# Fitting a nanobody to HopPmaJ

A proline in a surface loop of the type III effector HopPmaJ, from Pseudomonadota, projects toward the nanobody studied here. An aspartate follows it, and nearby helices present a leucine and an isoleucine among polar neighbors. All structures, and all verdicts on how a mutation affects binding, are computed rather than measured.

Target sequence: MQRQIKTGKVSAKMTLEQFLKQLASAPNSIEFKQVIELIEQHYEYTPSSFRNGPEVYNEAGTNEGSCKIFAFAQHEGLSQNDTLACFGAFYREEVLEQPDANNHGNIRAFIQYGWNGIKFDRAALIKK

Starting nanobody: EVQLVESGGGLVQAGGSLRLSCVASGITLDDLPLAWYRQPPGNERDWVATIAPGYTVYADSVKGRFTVSRDNAKNTLYLQMNSLEPEDTATYYCWDLNNRIWGQGTLVTVSS

Modelled complex:
Amino acid sequence: MQRQIKTGKVSAKMTLEQFLKQLASAPNSIEFKQVIELIEQHYEYTPSSFRNGPEVYNEAGTNEGSCKIFAFAQHEGLSQNDTLACFGAFYREEVLEQPDANNHGNIRAFIQYGWNGIKFDRAALIKK
Amino acid sequence: EVQLVESGGGLVQAGGSLRLSCVASGITLDDLPLAWYRQPPGNERDWVATIAPGYTVYADSVKGRFTVSRDNAKNTLYLQMNSLEPEDTATYYCWDLNNRIWGQGTLVTVSS
């Protein structure tokens, strides 16, 4: 393991364990693109449809960032709050600084309904 | 049903301090995202601050002067307002992001 690090070029890649520690200790530092890249590194993605609360339904191949994050967070057993942090600035800035707006429907539905509202029609992620 | 009731408003001199409360009934606030807004006389409601688990965010006009907090045991959201200025004069409202409801508001008047 240490030998492989020294023989390869330094990568900006983050292990799943390092990410989960960052998420727990510094959720304000999480970036959306960081999470998507982490998911793509560790999981194989299949577009899947899913429901988010009673009023938001996502067809397979739409809202793929949300699809990936919810599937990842479900697989890793993340809390509602840790899952919201995975949306990065979309959550902490665009939603929390505009609380009464109607954008980011998947984030806002998940705030309201939490994990009880998430239903996938098939698995979106399979761990590599 | 679900209600939010703001209180603590009043007349205060510039440079003074005031603490607003927003008490919820019919729901448990717990760790739900909650916000403060204000509506100056004759103007639109402006966002002031939001509190959510792990996050407190403020409008630029109030950063460093206002502090949002919550007491889940009392089912209450607070807004501590320091170094008040006449432009802080407004009716202050709390907003529940989850249920998308407003309180009735509490008037703050800052005199020069």

Numbering is sequential along each chain and follows no antibody scheme. Initially, binder Ala35, Tyr37, Trp47, Trp95 and Leu97 surround the target's proline, Pro99, while the CDR2 loop covers target Leu96. Each trial mutates the template, meaning the best design so far, and is compared with it.

## CDR2 and its neighbors

Trial 1 makes T50V. Binder Thr50 lies against target Leu96 and hydrogen-bonds to its backbone. Predicted affinity decreases sharply, and the nanobody can no longer be placed reliably. Valine has nearly the shape of threonine but lacks its hydroxyl, so the missing hydrogen bond is the likely cause.

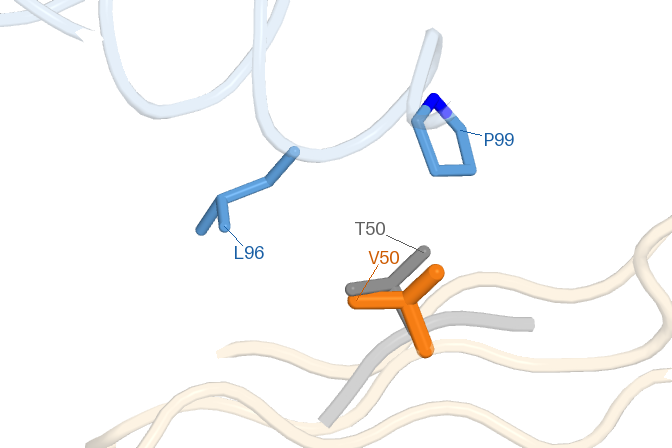
T50V beside target Leu96 and Pro99, with the old side chain in gray, the new one in orange and target residues in blue. These views use one predicted model apiece and draw its polar contacts as dashes; some don't hold up in repeat predictions, and the text doesn't count them.

Trial 2 combines A35L and A52S, replacing alanines that touch target Pro99 and Leu96, respectively. The modelled interface deteriorates greatly. The nanobody adopts a different pose, its Leu35 grazing target His75 and its Ser52 grazing target Asp121 and Arg122. Leucine may crowd the proline, or serine may suit a nonpolar contact poorly, but their effects cannot be separated.

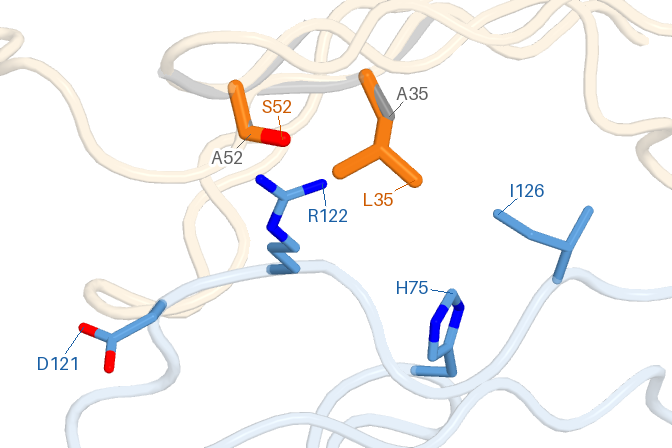
A35L and A52S near target His75, Asp121 and Arg122, with the old binder laid onto the new pose.

In trial 3, G54V accompanies R100T. Binder Gly54 brushes target Asn28, while binder Arg100, in CDR3, hydrogen-bonds to target Asn102 and the backbone of Asp100 and Ala101. A large decrease in predicted affinity follows, with no dependable pose. Valine might strain the CDR2 turn, and threonine is probably too short for the arginine's bonds; neither is tested alone.

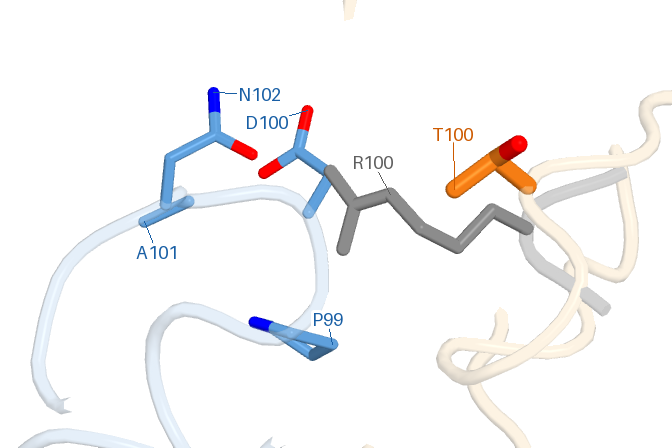
R100T near target Asp100, Ala101 and Asn102, with the variant laid onto the earlier pose.

Trial 4 pairs T50I, at the threonine bonded to target Leu96, with P53F, at a proline resting on target Asn81. Predicted affinity falls steeply, and the binding geometry becomes uncertain. Losing the hydroxyl could suffice, as trial 1 suggests, although the bulky phenylalanine may contribute.

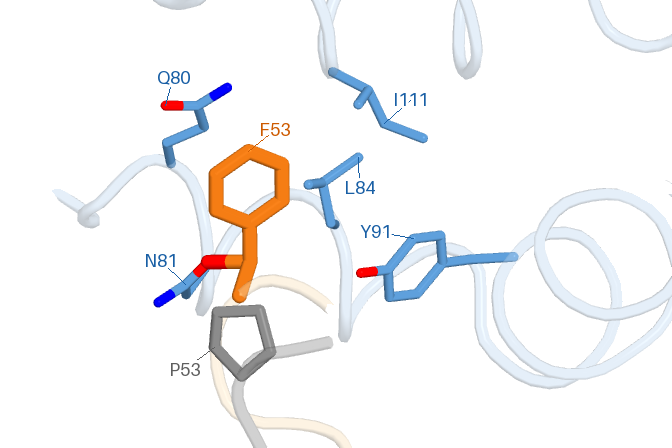
P53F among target Gln80, Asn81, Leu84, Tyr91 and Ile111.

Trial 5 joins T50I to Y55W. Besides the threonine's contact with target Leu96, this alters a tyrosine lying against target Asn28, Tyr91, Arg92 and Leu96. The modelled interface deteriorates severely, and no trustworthy pose emerges. With the hydroxyl again absent, little can be inferred about tryptophan.

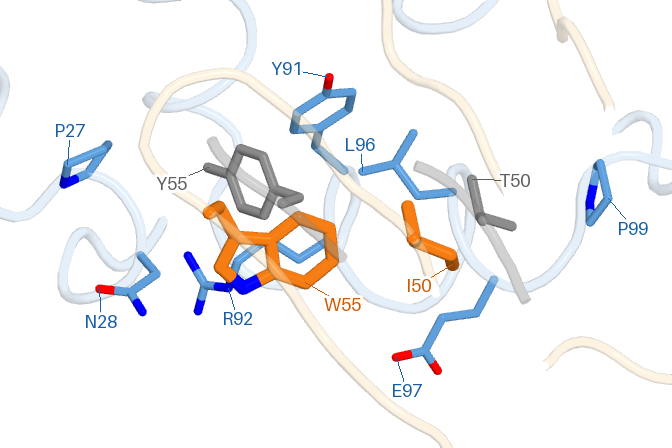
T50I and Y55W with target Asn28, Tyr91, Arg92, Leu96 and Pro99.

## CDR1, CDR3 and the proline loop

Trial 6 introduces D31N and R100K into the starting design. Binder Asp31 has no steady target contact; binder Arg100 hydrogen-bonds to the target loop but sits near the like charge of target Arg108. Predicted affinity increases, and both mutations enter the template. Binder Asn31 only skims target Asn81, and the lysine finds no lasting partner. The contacts do not explain the gain, which cannot be assigned to either mutation.

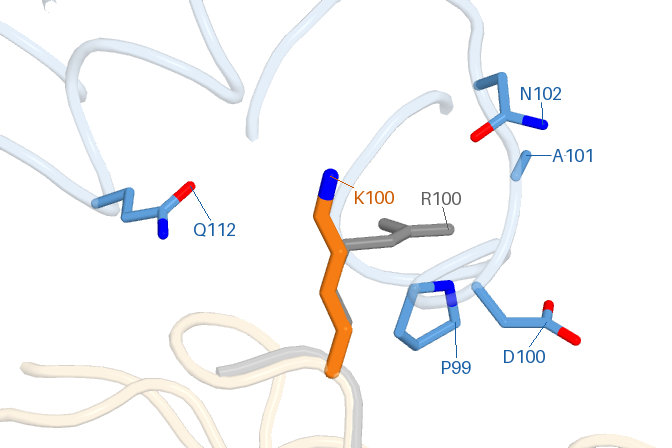
R100K with target Asp100, Ala101, Asn102 and Gln112.

Trial 7 makes L97K, at a CDR3 leucine that leans on target Pro99. The result is a large decrease in predicted affinity. The lysine reaches target Asp100 and hydrogen-bonds to target Asn102 and the Ala101 backbone. However, binder Tyr37 loses its bond to the target Asp100 backbone, and binder Trp95 no longer packs against the proline. The new polar contacts apparently cannot repay this disruption.

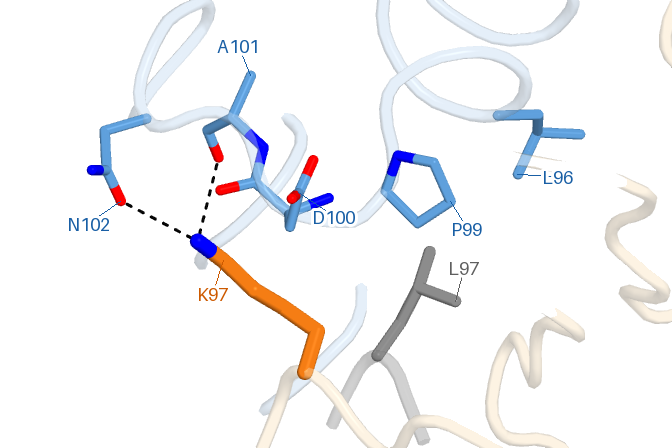
L97K beside target Pro99, Asp100, Ala101 and Asn102.

Trial 8 combines Y55F and L97Y, changing the tyrosine beside target Tyr91 and Arg92 and the leucine on target Pro99. The modelled interface deteriorates markedly, leaving the nanobody's placement unresolved. An aromatic ring may be too large at binder position 97, though the hydroxyl removed at position 55 could also matter.

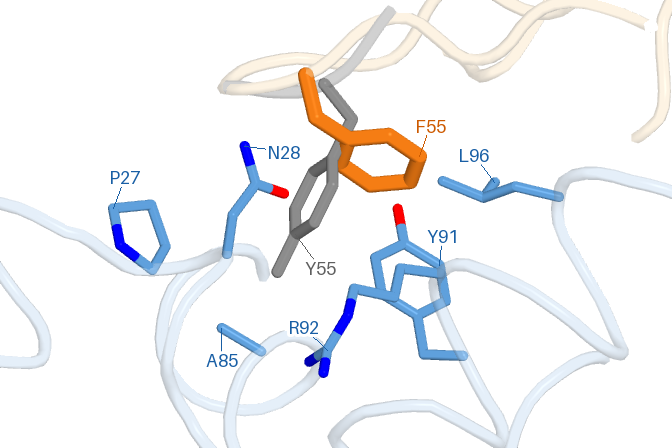
Y55F near target Asn28, Tyr91, Arg92 and Leu96, with the variant laid onto the earlier pose.

Trial 9 makes P33V in CDR1, where the proline contacts target Ile111. The modelled interface improves, and the valine is carried forward. It touches both Leu96 and Ile111 of the target, while binder Lys100 now settles against target Gln112. A branched nonpolar side chain plausibly helps by bridging the hydrophobic residues of the helices.

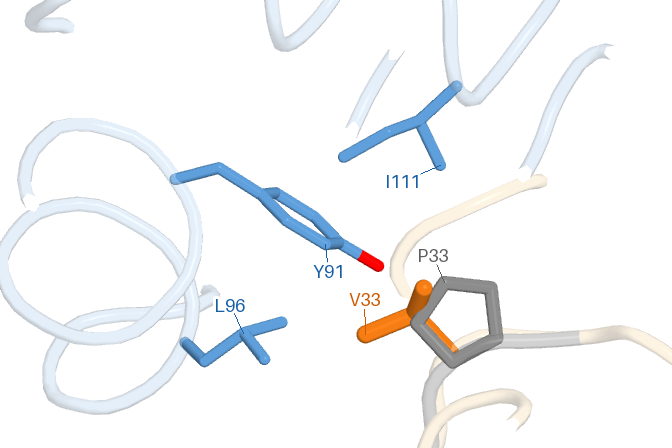
P33V with target Tyr91, Leu96 and Ile111.

## The rim near target Gln112 and Asn28

Trial 10, K100R, restores arginine in place of the lysine lying on target Gln112. Predicted affinity is essentially unchanged, so the template keeps lysine. Arginine makes the same contact without regaining its earlier hydrogen bonds, suggesting that the two are interchangeable in this setting.

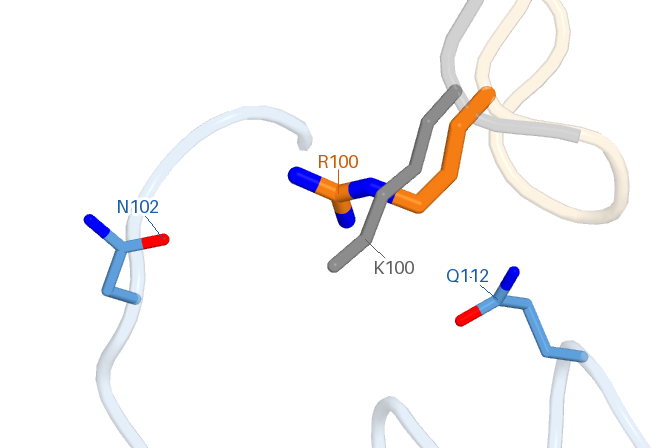
K100R near target Asn102 and Gln112.

Trial 11 makes G54A, at the glycine that lightly contacts target Asn28. The modelled interface holds steady, and glycine stays. The added methyl group meets target Pro27, a contact that seems too peripheral to matter.

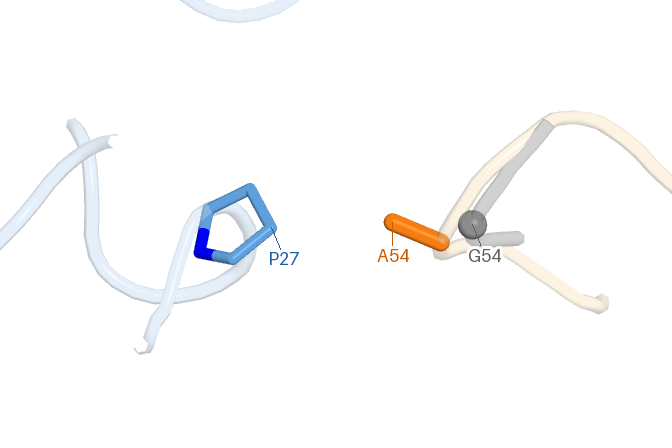
G54A beside target Pro27.

In trial 12, N98L replaces a CDR3 asparagine that, in the current template, hydrogen-bonds to the backbone of target Ile111. Predicted affinity decreases. Leucine rests against target Gln112 and bonds to it through its own backbone, but binder Lys100 loses contact with that glutamine. The asparagine's amide probably supplies a bond that nonpolar packing cannot replace.

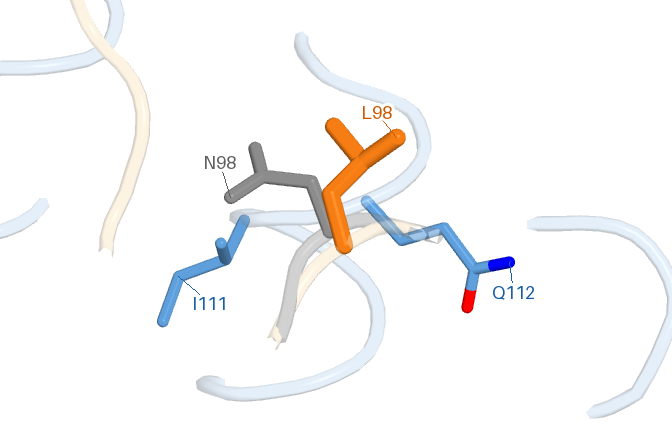
N98L with target Ile111 and Gln112.

## Target Leu96 and the surrounding surface

Trial 13 makes T50L. The threonine now touches target Pro99 as well as Leu96, and retains its bond to the latter's backbone. The modelled interface deteriorates greatly. Leucine touches both residues but cannot form that bond. Although binder Asn31 gains a backbone hydrogen bond to target Asn81, binder Ala35 and Tyr37 leave the proline, and Tyr37 loses its bond to the target Asp100 backbone. The missing hydroxyl is again the likely cause, perhaps compounded by bulk.

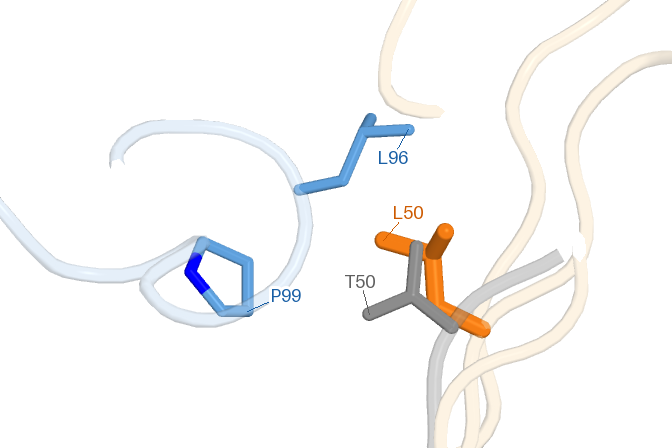
T50L beside target Leu96 and Pro99.

Trial 14, N31H, changes the asparagine that skims target Asn81. Predicted affinity stays about level, and the template is unchanged. Histidine makes an equally faint contact, so this position probably discriminates little between these polar side chains.

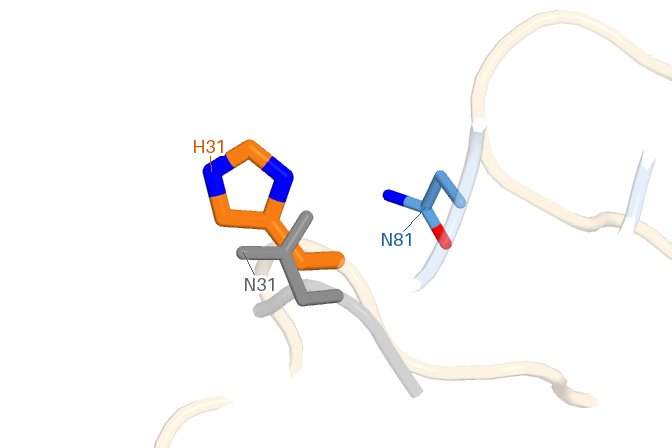
N31H near target Asn81.

Trial 15 makes A52F, at the alanine against target Leu96. Predicted affinity drops sharply. The pose shifts, with the ring lying on target Gln80, Leu84 and Ile111. New contacts form, including a bond from binder Tyr55 to target Gln80, but binder Val33 leaves target Leu96, binder Ala35 leaves target Pro99, and binder Tyr37 loses its bond to the target Asp100 backbone. The ring appears too large for the original fit.

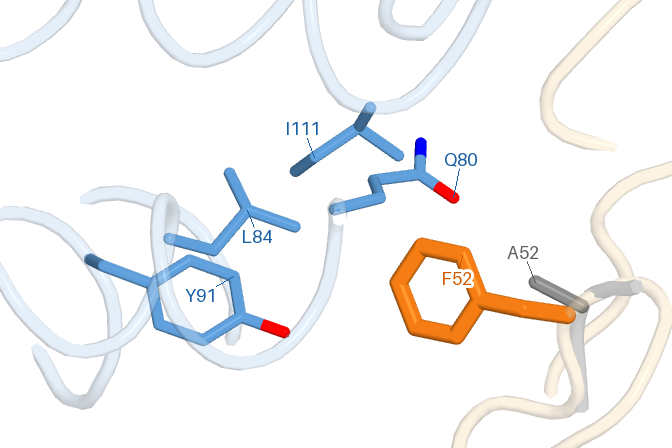
A52F among target Gln80, Leu84, Tyr91 and Ile111, with the old binder laid onto the new pose.

In trial 16, K100Q removes the charge from the residue touching target Gln112. The modelled interface is neither appreciably better nor worse, and lysine remains. Glutamine preserves the contact, implying that positive charge is dispensable here.

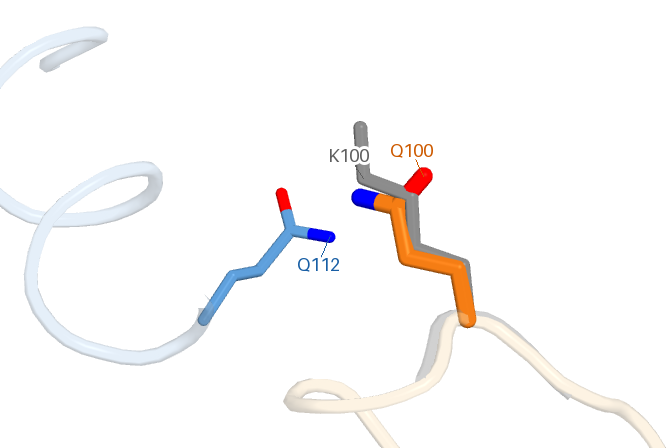
K100Q beside target Gln112.

Trial 17 makes Y55I, replacing the ring that contacts target Asn28, Tyr91, Arg92 and Leu96. Predicted affinity increases, and isoleucine joins the template. It keeps these partners except Tyr91. A compact aliphatic group may fit more comfortably here, although the contacts alone do not account for the improvement.

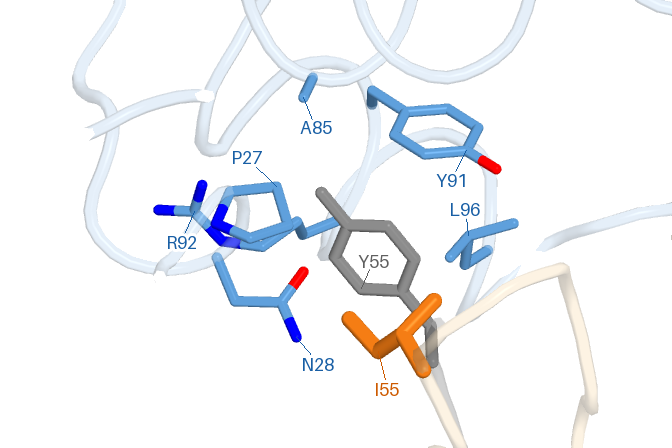
Y55I with target Asn28, Tyr91, Arg92 and Leu96.

Trial 18 applies L97K to this new template, in which the leucine touches target Pro99 and Ile111. The modelled interface deteriorates severely. Lysine lies along the proline and hydrogen-bonds to its backbone, but approaches the positive charge of target Arg108. Binder Ala35 and Trp95 lose their packing against the proline, and binder Tyr37 loses its bond to the target Asp100 backbone. As in trial 7, a disturbed grip on the loop is the likely cause, here perhaps with added repulsion.

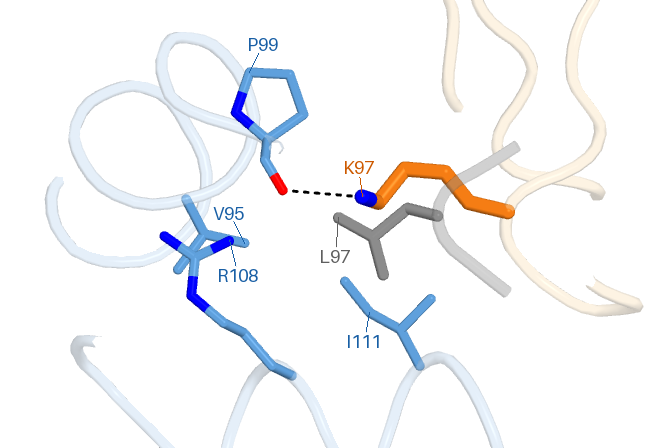
L97K among target Val95, Pro99, Arg108 and Ile111.

## The interface as a whole

The best design comes from trial 17 and carries D31N, P33V, Y55I and R100K. Its interface is modelled with confidence, and its predicted affinity is far higher than that of the starting nanobody.

Final sequence: EVQLVESGGGLVQAGGSLRLSCVASGITLDNLVLAWYRQPPGNERDWVATIAPGITVYADSVKGRFTVSRDNAKNTLYLQMNSLEPEDTATYYCWDLNNKIWGQGTLVTVSS

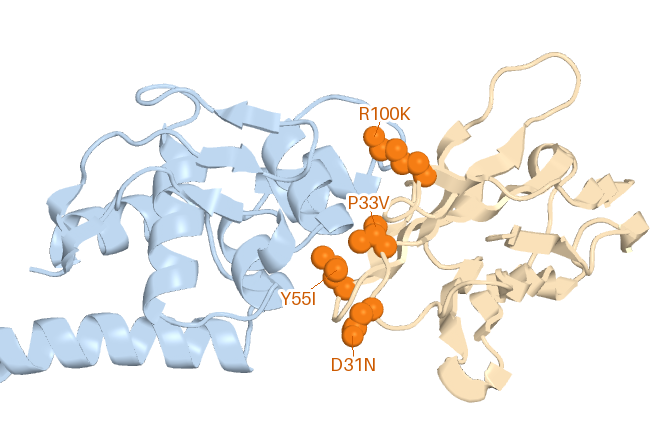
The final complex, with the target in pale blue, the binder in pale orange and side chains that differ from the start as orange spheres.

The predictions favor a binder that encloses target Pro99 with a small residue at position 35, aromatic residues at 37, 47 and 95, and a nonpolar leucine at 97. The bond from binder Tyr37 to the target Asp100 backbone disappears in several much poorer models and appears worth preserving.

Around target Leu96, they favor threonine with its hydroxyl at binder position 50, a small residue at 52, and branched aliphatic side chains at 33 and 55, with Val33 also reaching target Ile111. Asparagine at binder position 98 is preferred to leucine, probably for its bond to the target backbone. The binder's rim is more permissive, accepting asparagine or histidine at 31, glycine or alanine at 54, and lysine, arginine or glutamine at 100.

The models disfavor a purely nonpolar side chain at binder position 50, a large ring at 52 and lysine at 97. New contacts elsewhere are not expected to compensate for a loosened hold on target Leu96, Pro99 and Asp100.